Engineer: The target is a DinB-like domain-containing protein from Pirellulaceae, and the binder is a nanobody, numbered sequentially.

Target: MNELLRTIEAYAKGPDRLESAVAGLAREQRHAKPGPGDWSIHEVVVHLADSDSVSIERMKRIAAMEEPKLLDYDETAFIRELKPELQTIEDALLLFRVNRRQWSRVLRTLPESIFDRVGHHSVSGPVSLRQMIPLYIEHLEGHLAFIRQKRERLMCPLETEQ

Starting design: QVQLQESGGGSVQAGGSLRLSCVASGSIFFIKIMDWYRQAPGKQRELVAGIIIPTTIDYGDFVKGRFTISRDNAKNTVYLQMDSLKPEDTAVYYCAAAWDYSPRSELNYWGHGTQVTVSS

Modelled complex:
Amino acid sequence: MNELLRTIEAYAKGPDRLESAVAGLAREQRHAKPGPGDWSIHEVVVHLADSDSVSIERMKRIAAMEEPKLLDYDETAFIRELKPELQTIEDALLLFRVNRRQWSRVLRTLPESIFDRVGHHSVSGPVSLRQMIPLYIEHLEGHLAFIRQKRERLMCPLETEQ
Amino acid sequence: QVQLQESGGGSVQAGGSLRLSCVASGSIFFIKIMDWYRQAPGKQRELVAGIIIPTTIDYGDFVKGRFTISRDNAKNTVYLQMDSLKPEDTAVYYCAAAWDYSPRSELNYWGHGTQVTVSS
Repeated sequence: MNELLRTIEAYAKGPDRLESAVAGLAREQRHAKPGPGDWSIHEVVVHLADSDSVSIERMKRIAAMEEPKLLDYDETAFIRELKPELQTIEDALLLFRVNRRQWSRVLRTLPESIFDRVGHHSVSGPVSLRQMIPLYIEHLEGHLAFIRQKRERLMCPLETEQ
Repeated sequence: QVQLQESGGGSVQAGGSLRLSCVASGSIFFIKIMDWYRQAPGKQRELVAGIIIPTTIDYGDFVKGRFTISRDNAKNTVYLQMDSLKPEDTAVYYCAAAWDYSPRSELNYWGHGTQVTVSS
């Protein structure tokens, strides 16, 4: 129980980490693409909001349904086809924050046995709710590292003393 | 952390075949790209074949139907079947991977490589 609650709290802190990672960027810097075919920092943030919404729907299925199917999705197509320039970074950050805040509130109340329930991902196979939480902590942290790399390529690194 | 381990390299006569394998382990849930690259001495690294999960397959132009890439999702393994090998195919072959989206210029994870040598 204590380790699970610590994991849920780390998950819940993700929105602050994402906001810090994009702090101080001008619009031009957020939309700049570091190289051919690269996502901009703006597109990474939109992707994180998309991915988090998908992940929470998956976790809700696991918690509330008997061995649900969890479909893979094409995150590149979501960015390519669905007008990321109309999805503001402010709204994407807000979606990410509200989704994690609300879902974390529910997660804190669920019986520990619910975290052992399993869903069936179309590509990755069986996954438990207990496994999904640290996966999405890691997913955010991986994309934060990518954002730091993009900031360096764009010559706008984060200040280390803040 | 993702670890990539290649196997199946070796020496073969021109016209022969080899099958390379790359096993991925570690934090692999979000891996969407698994590629084979090769590098001959003094040459730039070049794409041989790649898979963007679930179904997109790309081949380098020089392949011309001689190689086939495939994936076993249950084993997290990507295979490169190389047929009709030519001395020009002599190189170190590298497995590479990336999370849910990265352009191929920003692949995050690389194996140590496996030598393929094709004698005339």

How does it sit?

Analyst: In CDR1, Phe29 and Phe30 rest around target Leu135, and Lys32 pairs with target Asp72 and Glu75. In CDR3, Asp100 hydrogen-bonds to target His47, His139 and His143. All structures and outcomes here are computed, not measured.

Engineer: What does Phe29Tyr/Phe30Leu/Tyr101Arg do?

Analyst: It is expected to be a stronger binder and becomes the running best. Position 101 leaves target Gly37 and Trp39 to form salt bridges with Asp72 and Glu75, an acidic patch that plausibly suits arginine. Tyr29 reaches target Val127, while Leu30 loses target His139. The pose also shifts, so no single swap takes the credit.

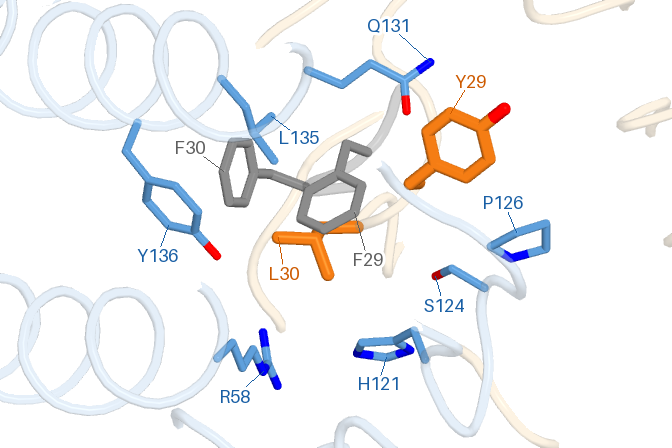
Phe29Tyr and Phe30Leu near target Ser124 and Leu135, with old side chains gray, new ones orange and target residues blue. Throughout, dashed lines are the polar contacts of just the one model drawn; a bond that most other predictions lack is treated as absent in the text.

Engineer: And Ile53Gln/Pro103His/Ser105Tyr?

Analyst: That is expected to be a weaker binder. Gln53 still touches target Val123, but His103 keeps only Asp38 of the target's Gly37–Trp39 loop, and Tyr105 loses serine's hydrogen bond to Asp38. Larger side chains may fit this loop poorly.

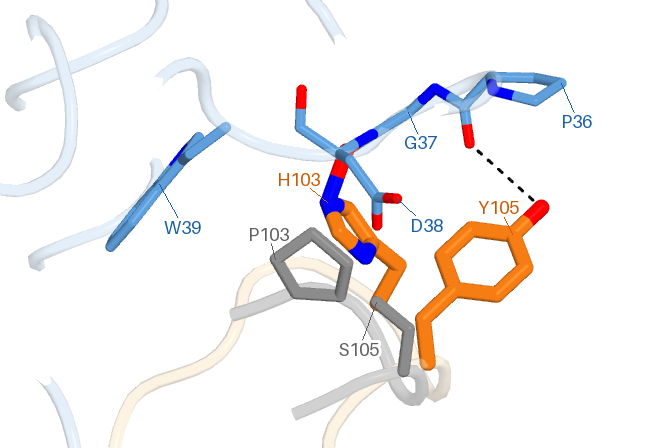
Pro103His and Ser105Tyr beside target Pro36 through Trp39.

Engineer: What about Lys32Glu/Arg101Lys/Glu106Tyr/Leu107Thr?

Analyst: Expect a much weaker binder, with no reliable pose. Glu32 would put negative charge where lysine pairs with target Asp72 and Glu75, and Tyr106 cannot keep glutamate's salt bridge to target Lys150.

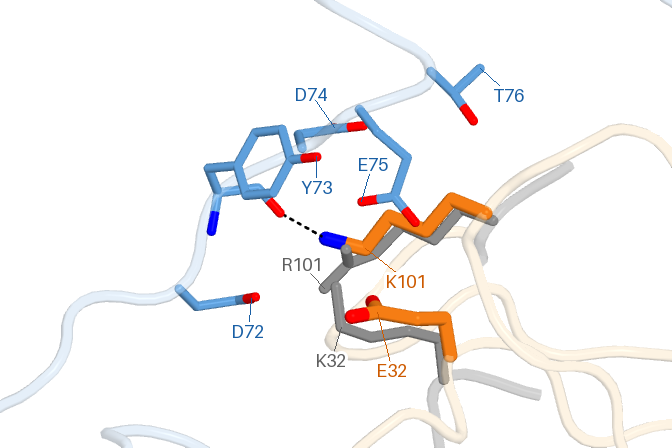
Arg101Lys and Lys32Glu near target Asp72 through Thr76.

Engineer: How does Asp100Asn/Arg101Tyr/Ser102Phe/Leu107Asn fare?

Analyst: It too is expected to be a much weaker binder, and its placement is uncertain. The swaps remove the charges facing the target's three histidines and its acidic patch, either of which could matter.

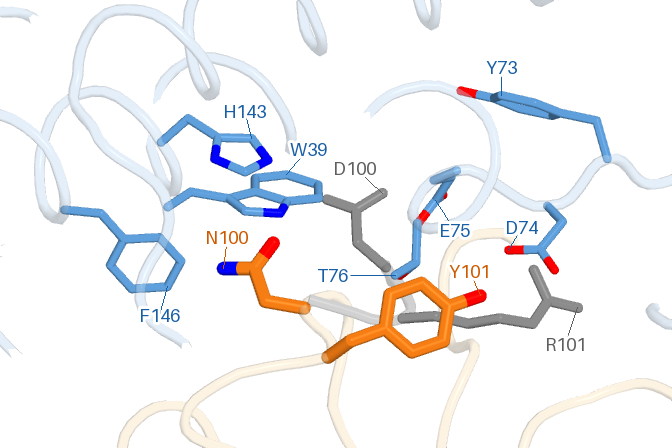
Arg101Tyr and Asp100Asn near target Glu75 and His143.

Engineer: And the trial with Ile53Leu/Asp100Glu/Leu107Arg?

Analyst: Predicted binding is about unchanged, so the running best stays. Glu100 keeps all three histidine hydrogen bonds, suggesting that either carboxylate serves. Leu53 still meets target Val123, and position 107 only grazes target Phe146 either way.

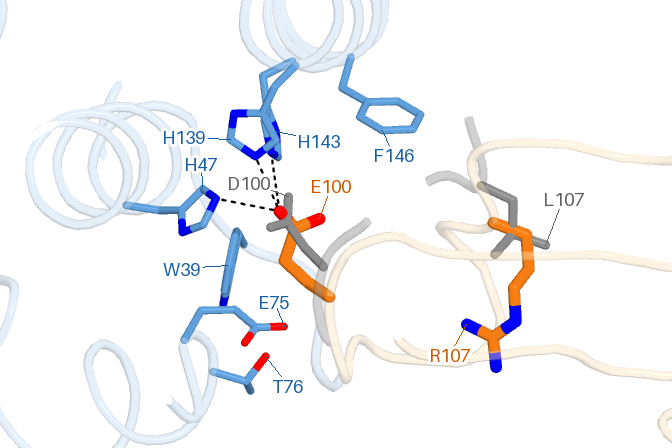
Asp100Glu and Leu107Arg near target His47, His139, His143 and Phe146.

Engineer: What comes of Ile28Val/Ile33Val/Trp99Arg/Leu107Arg?

Analyst: This is expected to be a stronger binder, and all four swaps carry forward. Trp99 lay against target Glu138 and His139, whereas Arg99 forms a salt bridge with Glu138 and touches Leu135. That pairing is the likeliest contributor, since the other three positions make little or no contact, but it is not isolated.

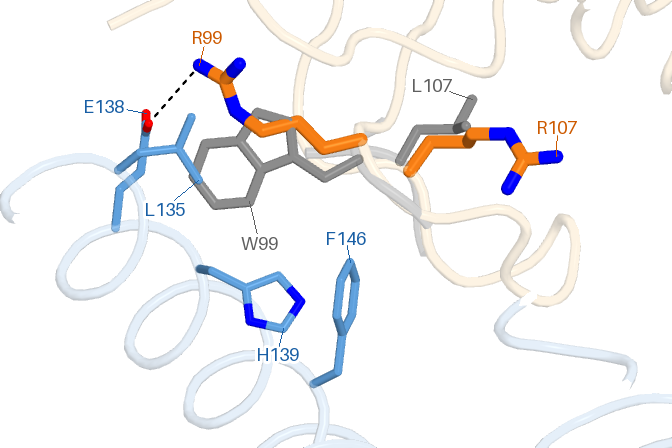
Trp99Arg and Leu107Arg near target Leu135, Glu138 and Phe146.

Engineer: How about Leu30Tyr/Asp100Trp/Glu106Asp?

Analyst: A much weaker binder is expected, in a shifted pose. Trp100 trades the histidine hydrogen bonds for packing on target Leu135, Tyr136 and His139. Tyr30 stays by target His121, but Asp106 loses target Phe146 and Lys150, perhaps because it is too short.

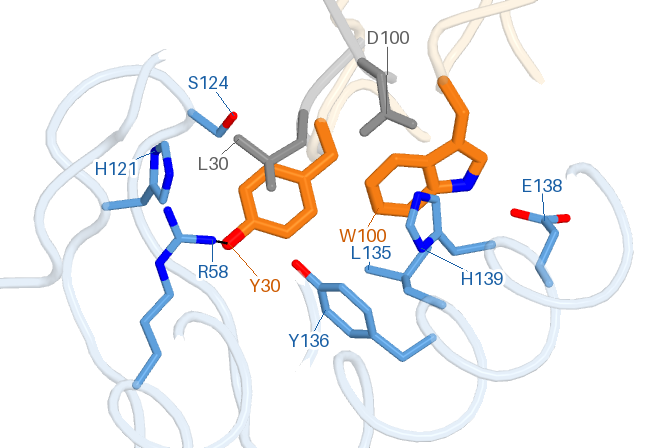
Asp100Trp and Leu30Tyr near target His121, Leu135 and His139.

Engineer: And Tyr29Asp/Arg101Ser/Ser105Arg?

Analyst: The prediction is a much weaker binder without a dependable pose. Asp29 would bring charge to the partly hydrophobic surface at target Val127 and Leu135, and Ser101 cannot replace arginine's salt bridges.

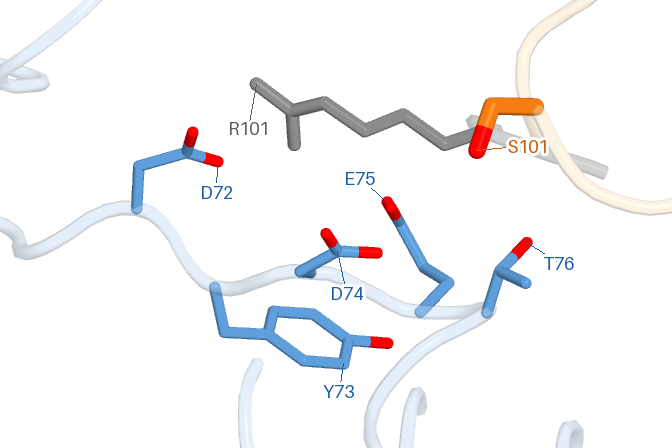
Arg101Ser laid onto the earlier design's pose, near target Asp72 and Glu75.

Engineer: What does Tyr29Trp/Arg101Tyr/Glu106Phe give?

Analyst: It is expected to be a much weaker binder, with no settled placement. Aromatic rings at 101 and 106 give up charge pairing with the target's acidic patch and Lys150. Tryptophan's own effect at 29 is unclear.

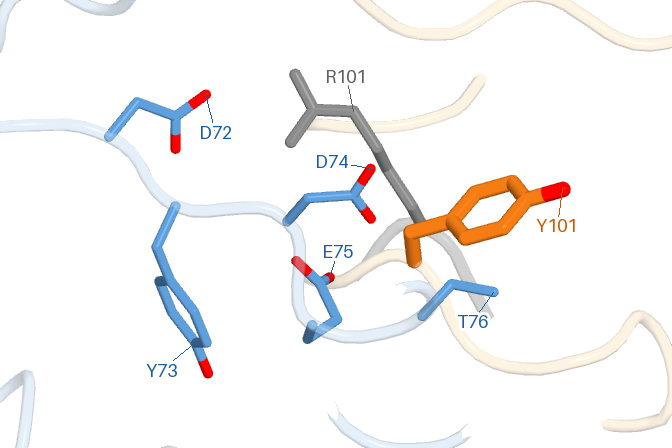
Arg101Tyr beside target Asp72 through Thr76.

Engineer: And Tyr29Lys/Arg101Gln/Glu106Arg/Tyr109Trp?

Analyst: Again, expect a much weaker binder whose pose is unresolved. Arg106 could repel target Lys150, position 29 loses its ring and 101 its charge, and 109 loses the tyrosine that hydrogen-bonds to target Glu138.

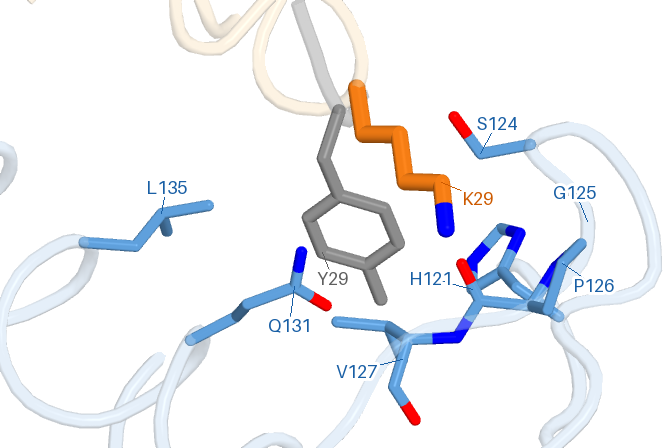
Tyr29Lys laid onto the earlier design's pose, near target His121, Val127 and Leu135.

Engineer: What happens with Ile52Asp/Pro54Gly/Thr55Gly?

Analyst: The result is expected to be a stronger binder, and it becomes the running best. None of these CDR2 positions steadily touches the target, before or after. Tyr29 gains target Met132 while Arg101 loses its salt bridge to target Glu75, so the contacts do not clearly explain the gain.

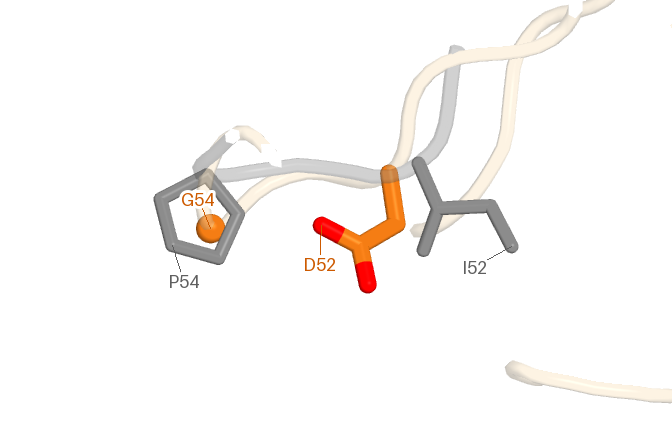
Ile52Asp and Pro54Gly, with no target residue close enough to draw.

Engineer: How does Arg99Thr/Arg101His/Glu106Lys compare?

Analyst: It is expected to be a much weaker binder and cannot be placed reliably. The swaps remove the binder's side of salt bridges to target Glu138, Asp72 and Lys150, which probably accounts for the drop.

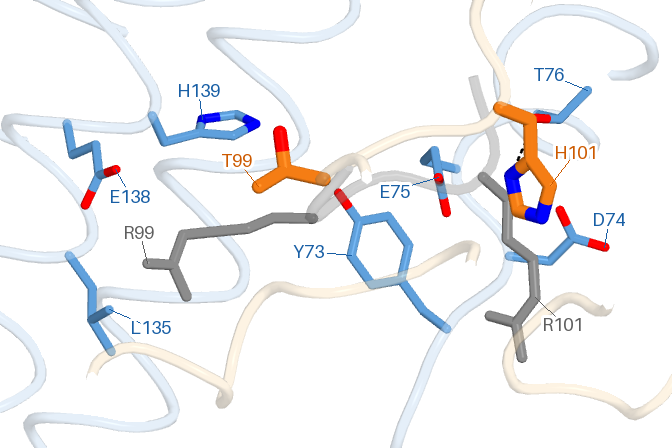
Arg101His and Arg99Thr near target Glu75 and Glu138.

Engineer: And Tyr29Phe/Leu30Asn/Glu106Val/Tyr109Arg?

Analyst: That predicts a much weaker binder, with no trustworthy pose. Phenylalanine sits at 29 in the starting interface, so suspicion falls more on the others: Leu30 packs on target His121, Glu106 bonds to target His143 and Lys150, and Tyr109 to target Glu138.

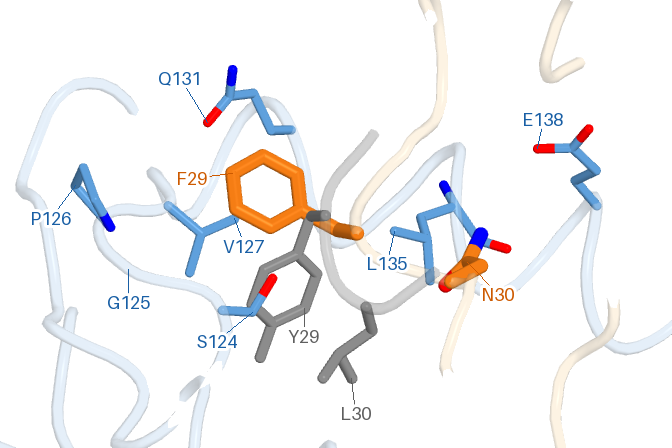
Tyr29Phe and Leu30Asn laid onto the earlier design's pose, near target Ser124 and Leu135.

Engineer: What about Leu30Phe/Ser102Asp/Pro103Thr/Ser105Ile?

Analyst: A much weaker binder is expected. Phe30 adds target Val127 and Leu135, but neighbouring Tyr29 loses target His121, Ser124 and Met132, so the rings may compete in this pose. Asp102 stays on target Trp39, but Thr103 loses it, and Ile105 cannot keep the hydrogen bond to target Asp38.

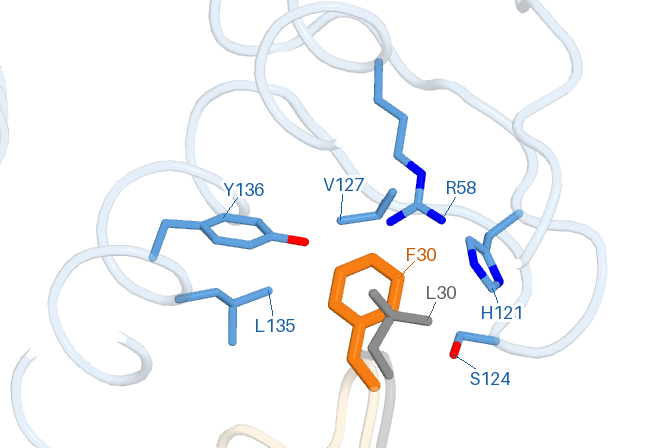
Leu30Phe near target His121, Ser124, Val127 and Leu135.

Engineer: And Tyr29Ser/Lys32Trp/Pro103Tyr?

Analyst: This one is expected to be a much weaker binder, its position uncertain. Ser29 is probably too small to cover tyrosine's patch, Trp32 lacks the charge for target Asp72 and Glu75, and Tyr103 may crowd the target's Gly37–Trp39 loop.

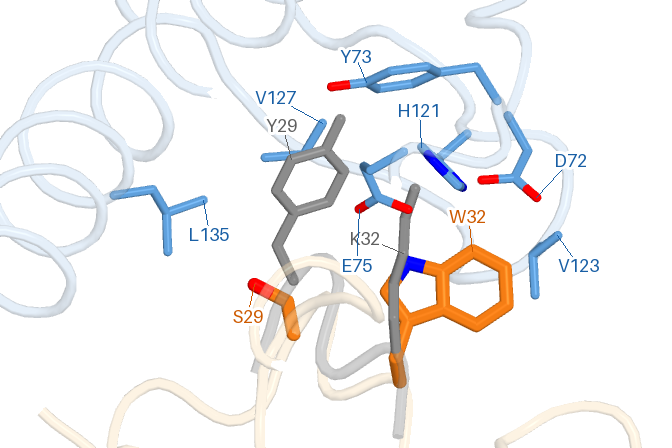
Tyr29Ser and Lys32Trp near target Asp72, Glu75 and Val127.

Engineer: How does Leu30Thr/Lys32His/Pro103Phe/Arg107Ile do?

Analyst: Expect a much weaker binder, with no convincing pose. Mostly neutral histidine is a poor substitute for lysine at the target's acidic patch, and proline's fit against target Trp39 may also be missed.

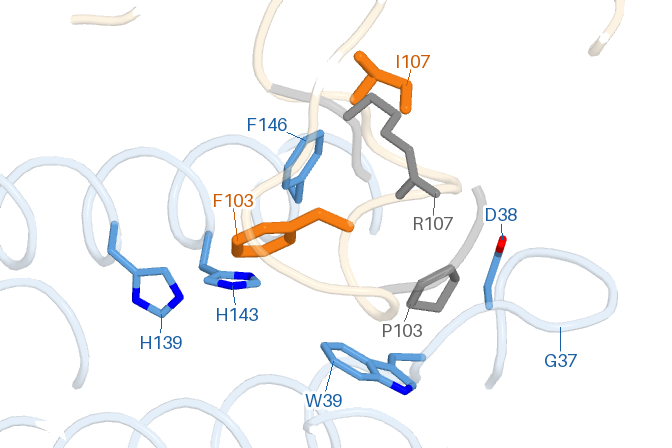
Pro103Phe and Arg107Ile laid onto the earlier design's pose, near target Trp39 and Phe146.

Engineer: What of Lys32Tyr/Ser105Asn/Glu106Met?

Analyst: It is expected to be a much weaker binder. Tyr32 hydrogen-bonds to target Asp72 and His121, and Met106 packs on target Trp39, Val44, His143 and Phe146, but both positions lose their salt bridges. Asn105 also drops the bond to target Asp38. The new contacts apparently cannot compensate.

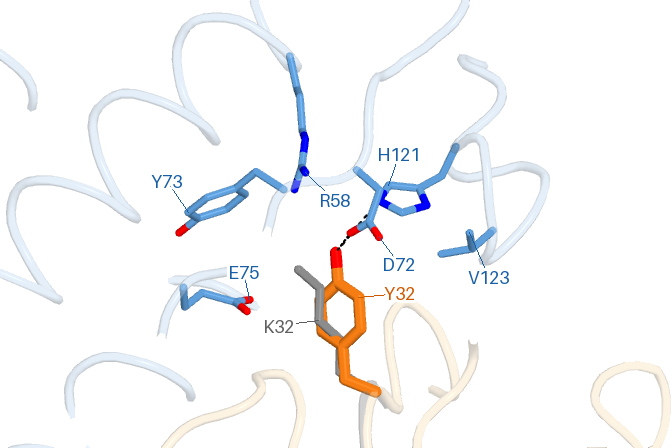
Lys32Tyr near target Asp72, Glu75 and His121.

Engineer: And Tyr29Asn/Arg99Ser/Pro103Val?

Analyst: The expectation is a much weaker binder, without a reliable pose. Small polar residues at 29 and 99 probably forfeit packing around target Leu135 and the salt bridge to Glu138.

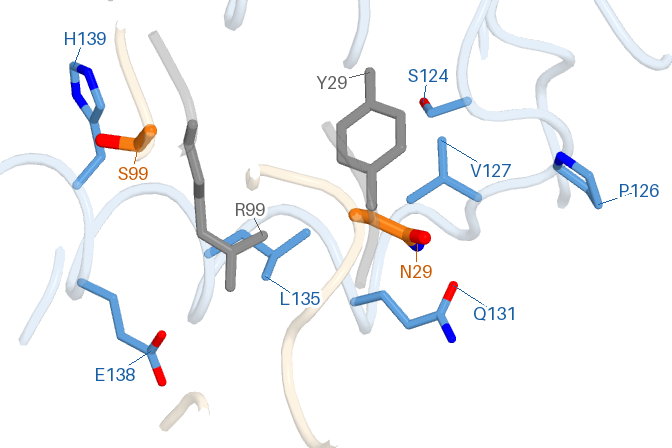
Tyr29Asn and Arg99Ser near target Val127, Leu135 and Glu138.

Engineer: Which design is best overall?

Analyst: The one combining Phe29Tyr/Phe30Leu/Tyr101Arg, Ile28Val/Ile33Val/Trp99Arg/Leu107Arg and Ile52Asp/Pro54Gly/Thr55Gly. It is expected to be a much stronger binder than the start, with a confidently modelled interface.

Final design: QVQLQESGGGSVQAGGSLRLSCVASGSVYLIKVMDWYRQAPGKQRELVAGIDIGGTIDYGDFVKGRFTISRDNAKNTVYLQMDSLKPEDTAVYYCAAARDRSPRSERNYWGHGTQVTVSS

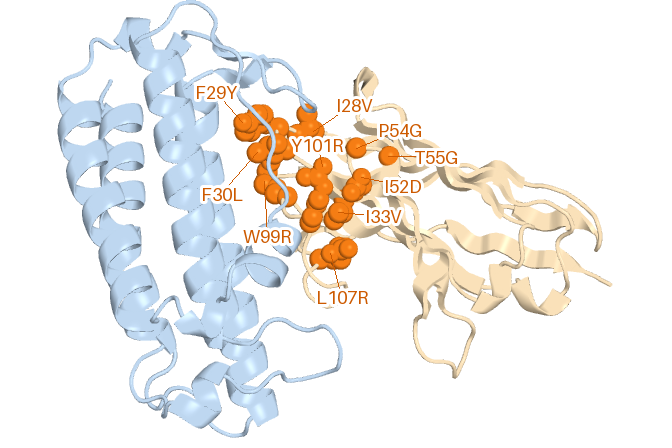
The final complex, with the target pale blue, the binder pale orange and side chains that differ from the start as orange spheres.

Engineer: So what does this target want?

Analyst: The predictions favor matched charges: Lys32 and Arg101 at target Asp72 and Glu75, Arg99 at target Glu138, and Glu106 at target Lys150. Position 100 suits aspartate or glutamate against the target's three histidines.

They also favor Tyr29 across target Val127, Met132 and Leu135, with Leu30 beside it, compact Pro103 and Ser105 on the target's Gly37–Trp39 loop, and Tyr109 at target Glu138. They disfavor removing or reversing those charges, small or charged residues at 29, and bulk at 100, 103 or 105. Because the swaps come in groups, each single-position preference remains an inference.